# A nanobody against a SAM-dependent methyltransferase

The surface this nanobody covers is largely hydrophobic, formed by helices near the target's N-terminus and neighboring loops, with polar residues along its edge. The target is a SAM-dependent methyltransferase from the Patescibacteria group.

Target sequence: MTTSNLLKHTSHNPLQQLLIRNYYQRLIALLKKLPVVSILDAGCGEGFTLNRLRSERIGKQLSGIDNSTAALKLAIKIHPRFHYTAGNIYKLPYPAGKFDLVICTEVLEHLQYPVTAVNEVKRVSQKYCLFSVPHEPWFRLVNFFRGKYISTWGNHPEHIQHWSKMSFSRLISQTGLKLIAEITAFPWLIILAKKNHSN

Starting nanobody: QVQLVESGGGLVQAGGSLRLSCAASGSTFNWVVMGWYRQAPGKQRELVAAIFSNGFILYADSVKGRFTISRDNAKNTVYLQMNSLKPGDTAVYYCNLILPVGKDLEEYWGQGTQVTVSS

Each chain is numbered sequentially, without an antibody numbering scheme. At the start, the binder's framework and CDR loops surround target Leu15, CDR1 and CDR2 cover target Leu19 and Phe186, and CDR3 reaches target Ser4, Lys8 and Gln16.

All structures and outcomes here come from computation, not from experiment. Each mutant carries one or more edits to the binder and is compared with the baseline, the best design up to that point.

## Contacts from the three CDR loops

Problem: With N30E/D104S, would the binder be expected to hold the target more firmly?

Solution: No, less firmly. In the baseline, CDR1's Asn30 only grazes target Glu136 and Arg140, while CDR3's Asp104 hydrogen-bonds to target Ser4 and the Asn5 backbone and rests against Lys8. The mutant has no reliable pose. Losing the aspartate's polar contacts could be the cause, but the two edits cannot be separated.

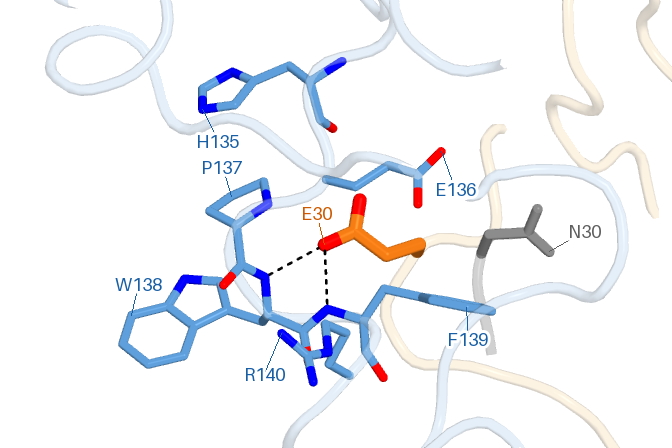
N30E near target Glu136 and Arg140, with the old side chain in gray, the new one in orange and target residues in blue. In every panel, a dashed line is a polar contact in that particular model; the text goes by what most predictions agree on, which may be fewer bonds.

Problem: Does L105F strengthen or weaken the modelled complex?

Solution: It weakens it. Leu105 in CDR3 sits among target Gln16, Leu19, Ile20 and Trp188, and its backbone hydrogen-bonds to Gln16. Phenylalanine is also hydrophobic, but its rigid ring may fit this space poorly. The mutant cannot be placed with confidence.

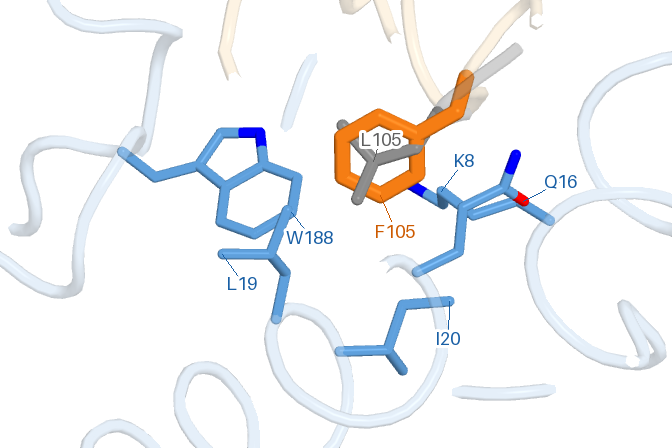
L105F among target Gln16, Leu19, Ile20 and Trp188.

Problem: Is predicted binding lost with F52R?

Solution: Yes, it declines sharply. Phe52 in CDR2 lies against target Leu19 and Phe186, and with arginine no dependable pose emerges. A charged side chain is probably a poor substitute for an aromatic ring on this greasy patch.

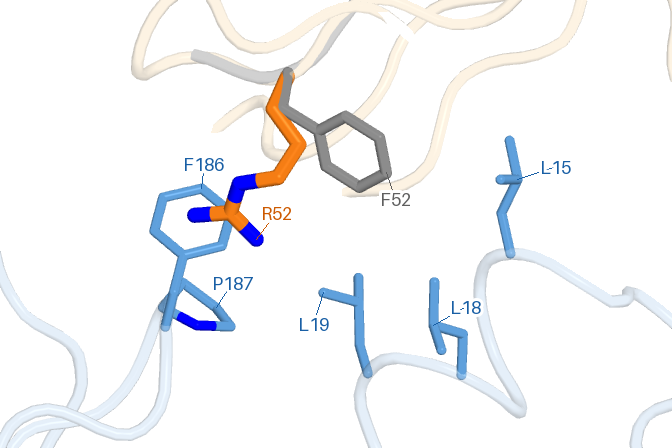
F52R laid onto the baseline pose, near target Leu19 and Phe186.

Problem: Does K103F/E107D improve predicted binding?

Solution: Yes, and this mutant becomes the baseline. In CDR3, Lys103 touches target Glu106 and hydrogen-bonds to the target's Gly43 backbone. Phe103 trades these contacts for packing against target His110, keeping a backbone hydrogen bond to target Lys8. Asp107 retains Glu107's hydrogen bond to target Asn13, with less packing.

Elsewhere, binder Phe29 leaves target Arg140, and binder Asp104 stops packing against target Asn5 and Lys8. The new aromatic contact may outweigh these losses, though neither edit can be credited alone.

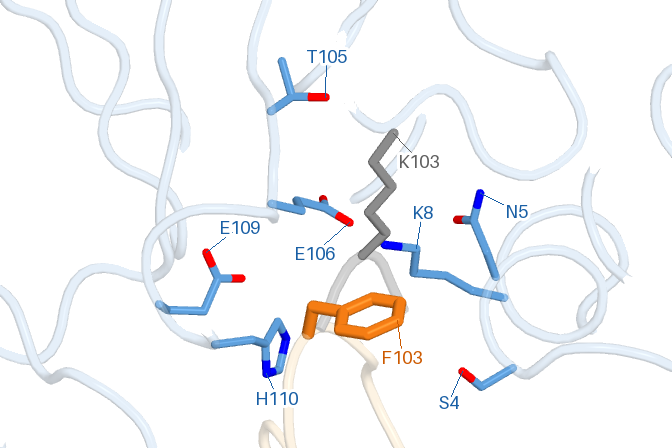
K103F near target Lys8, Glu106 and His110.

Problem: With V32M, would the binder be expected to grip the target more firmly?

Solution: No, much less firmly. Val32 in CDR1 nestles against target Leu19, Phe186 and Pro187. The mutant's placement is uncertain, but methionine's extra length may crowd a spot suited to a compact, branched side chain.

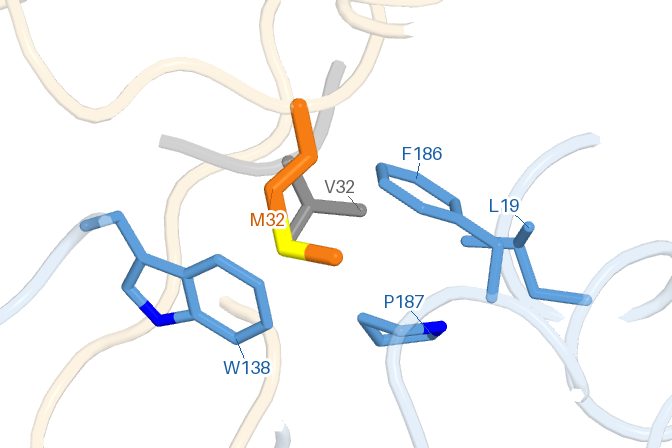
V32M beside target Leu19, Phe186 and Pro187.

## The CDR2 edge and the CDR3 tip

Problem: Does S53R strengthen or weaken the predicted complex?

Solution: It strengthens it greatly, and the edit joins the baseline. Ser53 in CDR2 hardly reaches target Trp138 and Phe186, whereas Arg53 rests against Phe186. Arginine's flat, charged end often pairs well with aromatic rings. Binder Phe103 also gains contacts with target Tyr23, Ser132 and Val133, so some of the benefit may come from a better-seated CDR3.

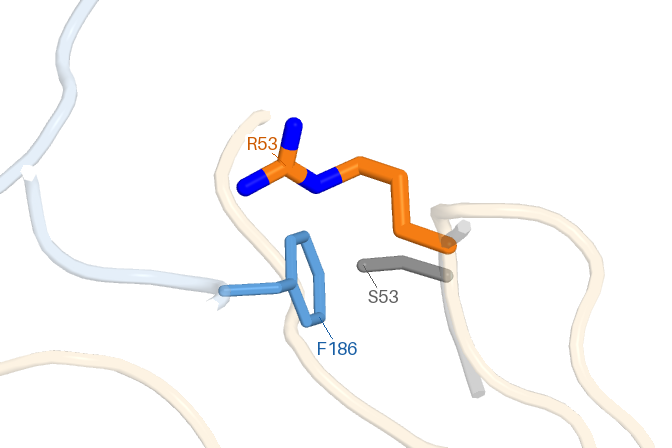
S53R beside target Phe186.

Problem: Is modelled binding lost with G102L?

Solution: Yes, it drops steeply. Gly102 in CDR3 only brushes target Pro134, and the leucine mutant has no trustworthy pose. Glycine takes little room and permits unusual backbone angles, either of which the loop may need next to Phe103.

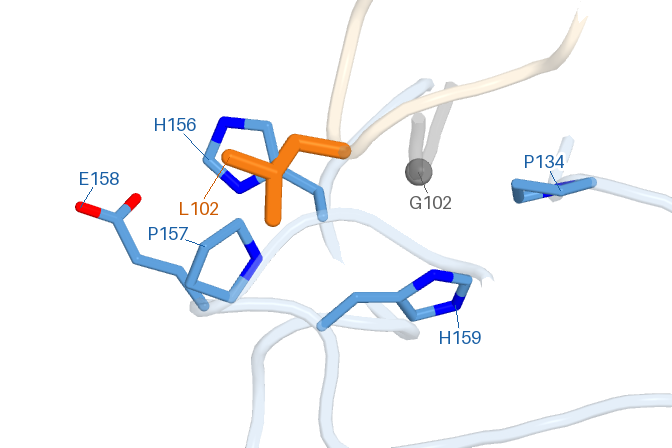
G102L laid onto the baseline pose, near target Pro134 and His159.

Problem: Does F29L/D104L improve predicted binding?

Solution: No, it makes binding much worse. Binder Phe29 has no consistent contact in this baseline, while Leu29 touches target Phe139. Binder Asp104 hydrogen-bonds to target Ser4 and forms a salt bridge with Lys8, despite the like charge of target Glu106 nearby. Leu104 merely rests against target Ser4, Leu7 and Lys8.

Binder Phe103 also moves from target Tyr23, Ser132 and Val133 to His110. New contacts from binder Asn30 and Gly102 apparently fail to compensate, though each edit's share of the decline is unknown.

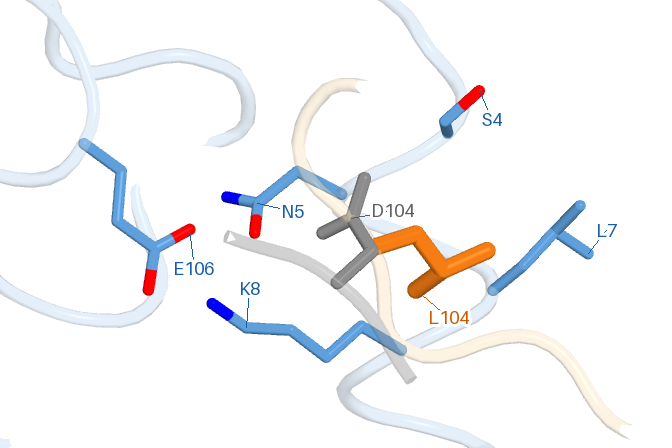
D104L near target Ser4, Leu7 and Lys8.

Problem: With R53K, would the binder be expected to hold on more firmly?

Solution: No, less firmly. Lysine keeps both the positive charge and the contact with target Phe186, so the contacts do not explain the difference. Arginine's broad guanidinium group may suit the ring better than lysine's small amine.

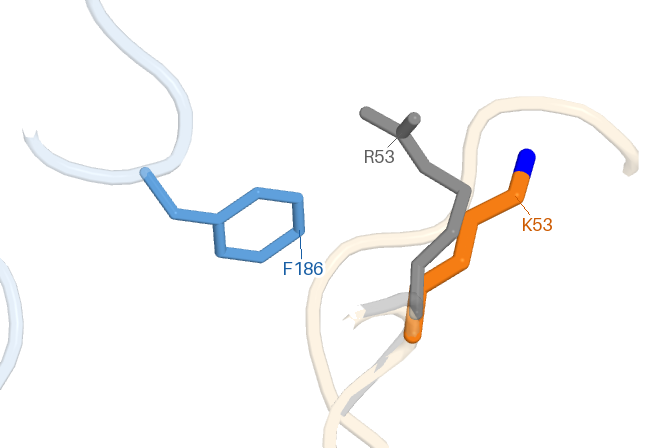
R53K next to target Phe186.

Problem: Does R53L/F103L strengthen or weaken the modelled complex?

Solution: It weakens it severely. Leu53 still touches target Phe186. Phe103, however, lies among target Tyr23, Glu106, Ser132, Val133, Pro134 and Trp188, with a backbone hydrogen bond to Trp188, while Leu103 reaches only target His110. The binder shifts, and its Asp104 loses the polar bonds to target Ser4 and Lys8. Leucine may be too small for the ring's pocket, but the edit at 53 could also contribute.

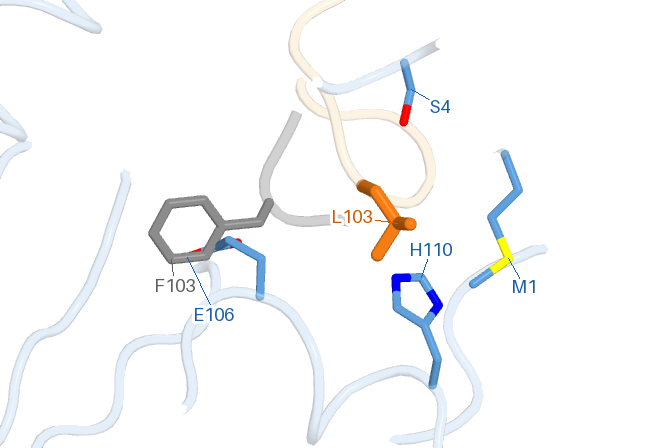
F103L near target Glu106 and His110, with the baseline binder laid onto the new pose.

Problem: Is predicted binding lost with F29L/A50L?

Solution: Yes, it falls markedly. Binder Phe29 has no regular partner in the baseline, while Ala50 in CDR2 sits directly against target Leu15. The mutant yields no reliable pose. Leucine could overfill the space at 50, but F29L also appears in an earlier mutant that fares poorly, so neither edit is cleared.

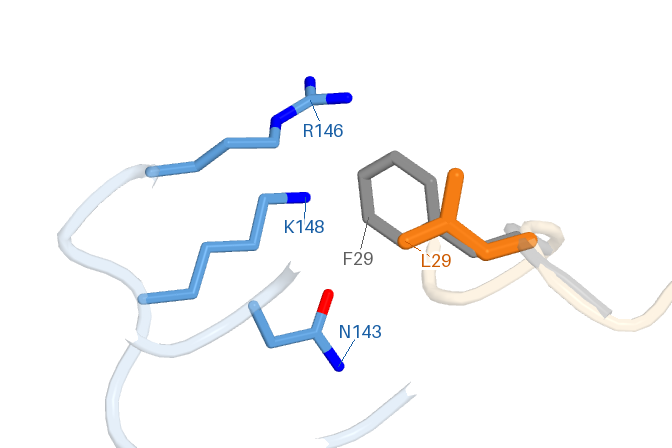
F29L laid onto the baseline pose, near target Asn143, Arg146 and Lys148.

## Along CDR3

Problem: Does G102Q improve computed binding?

Solution: No, it makes binding far worse. Glycine's faint contact with target Pro134 gives way to an equally faint one between glutamine and target His110. The pose shifts, and binder Phe103 loses target Tyr23, Glu106 and Ser132. Since polar and hydrophobic replacements both fare badly, size or backbone shape probably matters more than polarity here.

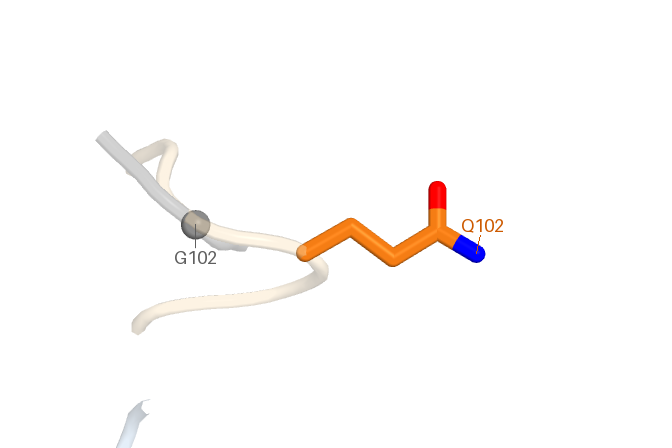
G102Q with the baseline binder laid onto the new pose and no target residue close enough to draw.

Problem: With D104Y, would the binder be expected to hold the target more tightly?

Solution: No, less tightly. Tyrosine lies against target Ser4 and Lys8 without aspartate's hydrogen bond or salt bridge. The pose changes: binder Leu105 and Asp107 gain contacts with target Gln16, but binder Phe103 loses target Tyr23, Ser132 and Val133. Aspartate's polar bonds may help hold the neighboring ring in place.

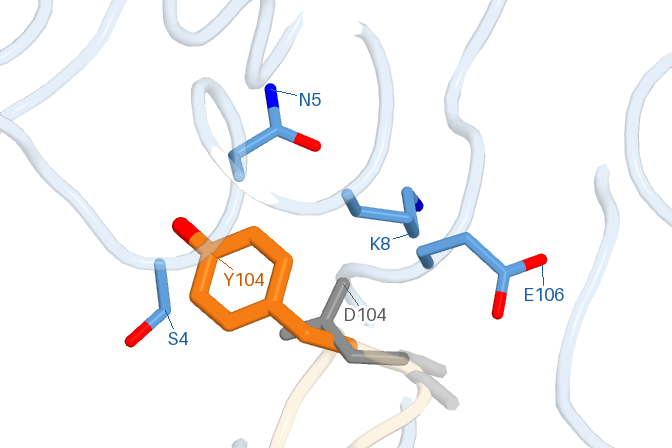
D104Y beside target Ser4 and Lys8.

Problem: Does L105Q strengthen or weaken the predicted complex?

Solution: It weakens it greatly. Binder Leu105 touches target Gln16, Leu19 and Trp188, and the glutamine mutant cannot be confidently positioned. Burying an amide here is probably costly. Together with L105F, this suggests that the site selects for both hydrophobicity and shape.

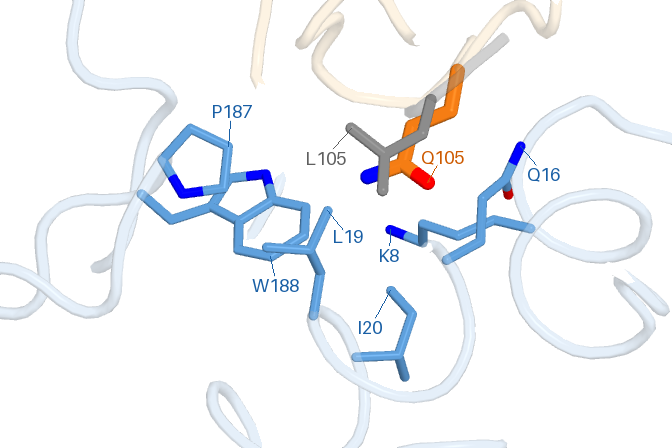
L105Q laid onto the baseline pose, among target Gln16, Leu19 and Trp188.

Problem: Is modelled binding lost with D104P?

Solution: Yes, it declines. Proline gives up aspartate's bonds to target Ser4 and Lys8 and, in a shifted pose, rests against target Lys8, His9 and Ile20. Binder Arg53, Ile98 and Phe103 each gain a contact, but binder Phe52 leaves target Leu19, and Phe103 leaves target Ser132 and Val133. As with tyrosine, packing seems unable to replace the polar anchor.

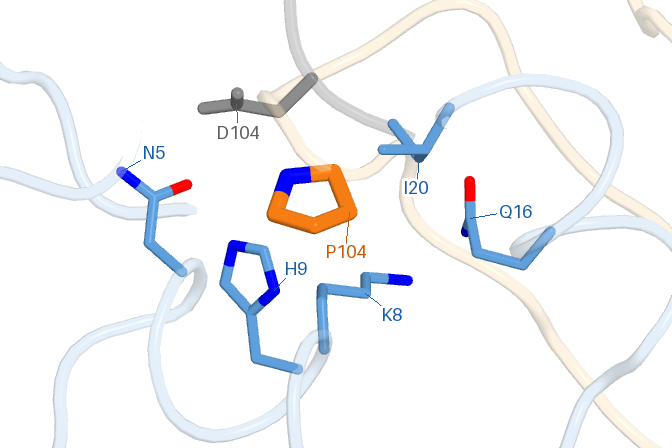
D104P near target Lys8, His9 and Ile20, with the baseline binder laid onto the new pose.

Problem: Does E106D improve predicted binding?

Solution: No, it makes binding worse. The binder's own Glu106 only skims target Gln16, and the shorter aspartate does the same. The contacts offer no explanation.

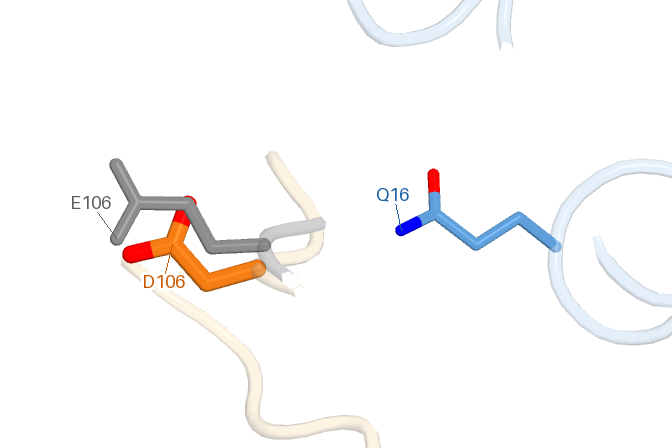
E106D near target Gln16.

Problem: With S27G/G102N, would the binder be expected to hold on more firmly?

Solution: No, far less firmly. Ser27 in CDR1 has no lasting contact, and Gly27 just grazes target Phe145. Asn102 exchanges glycine's light touch on target Pro134 for one on His110, while binder Phe103 loses target Tyr23, Ser132 and Val133. The resemblance to G102Q points toward position 102, although S27G is not tested alone.

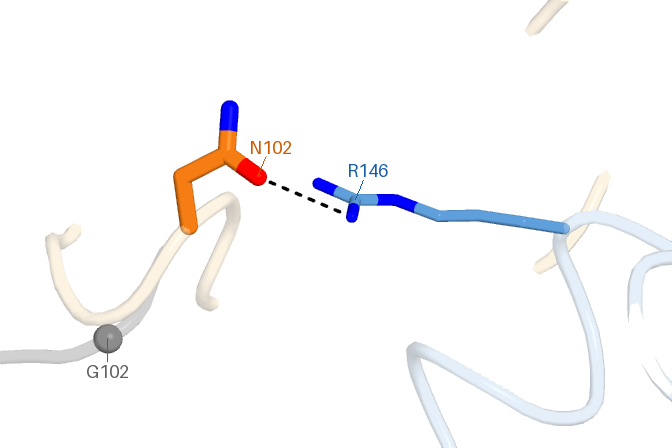
G102N with the baseline binder laid onto the new pose and target Arg146 drawn.

Problem: Does P100L strengthen or weaken the modelled complex?

Solution: It strengthens it, and the edit is kept. Pro100 in CDR3 makes no consistent contact, whereas Leu100 reaches target Pro134, Pro187 and Trp188. It appears to fill an unused hydrophobic space, sharing Pro134 and Trp188 with binder Phe103 without displacing it.

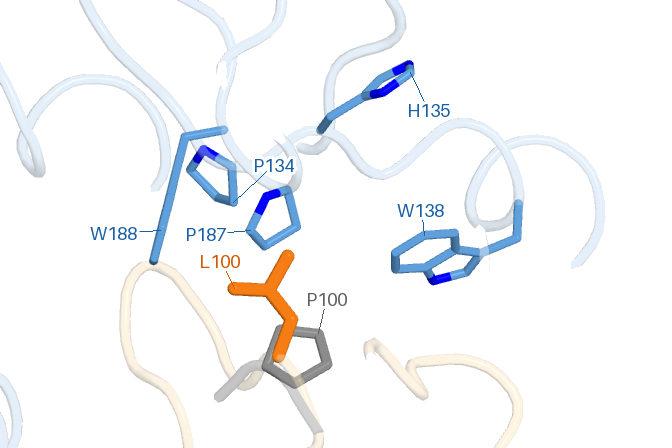
P100L among target Pro134, Pro187 and Trp188.

## The whole interface

The best design carries S53R/P100L/K103F/E107D. It is predicted to bind far better than the starting nanobody, and its interface is modelled with confidence.

Final nanobody: QVQLVESGGGLVQAGGSLRLSCAASGSTFNWVVMGWYRQAPGKQRELVAAIFRNGFILYADSVKGRFTISRDNAKNTVYLQMNSLKPGDTAVYYCNLILLVGFDLEDYWGQGTQVTVSS

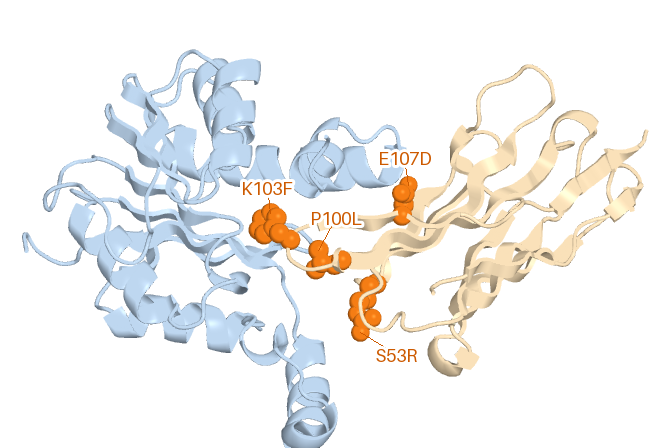
The final complex, with the target in pale blue, the binder in pale orange and side chains that differ from the start as orange spheres.

The predictions favor closely fitted hydrophobic side chains at the center. Binder Val32 and Phe52 cover target Leu19 and Phe186, and binder Leu100, Phe103 and Leu105 gather around target Trp188. The ring at 103 also reaches target Tyr23, Ser132 and Val133, contacts that erode in many poorer mutants. Binder Val33, Tyr37, Leu47, Ala50 and Ile98 surround target Leu15, though none is tested alone.

Around this core, the predictions favor arginine at 53 against target Phe186 and Trp138, glycine at 102, aspartate at 104 to hydrogen-bond with target Ser4, and glutamate over aspartate at binder position 106. Binder Tyr37, Asn96 and Asp107 supply hydrogen bonds to target Asn13.

The changes to avoid, by these predictions, are charged or polar replacements at 52 and 105, bulkier ones at 32 and 105, added side chains at 102, and trading the polar bonds of Asp104 for packing alone.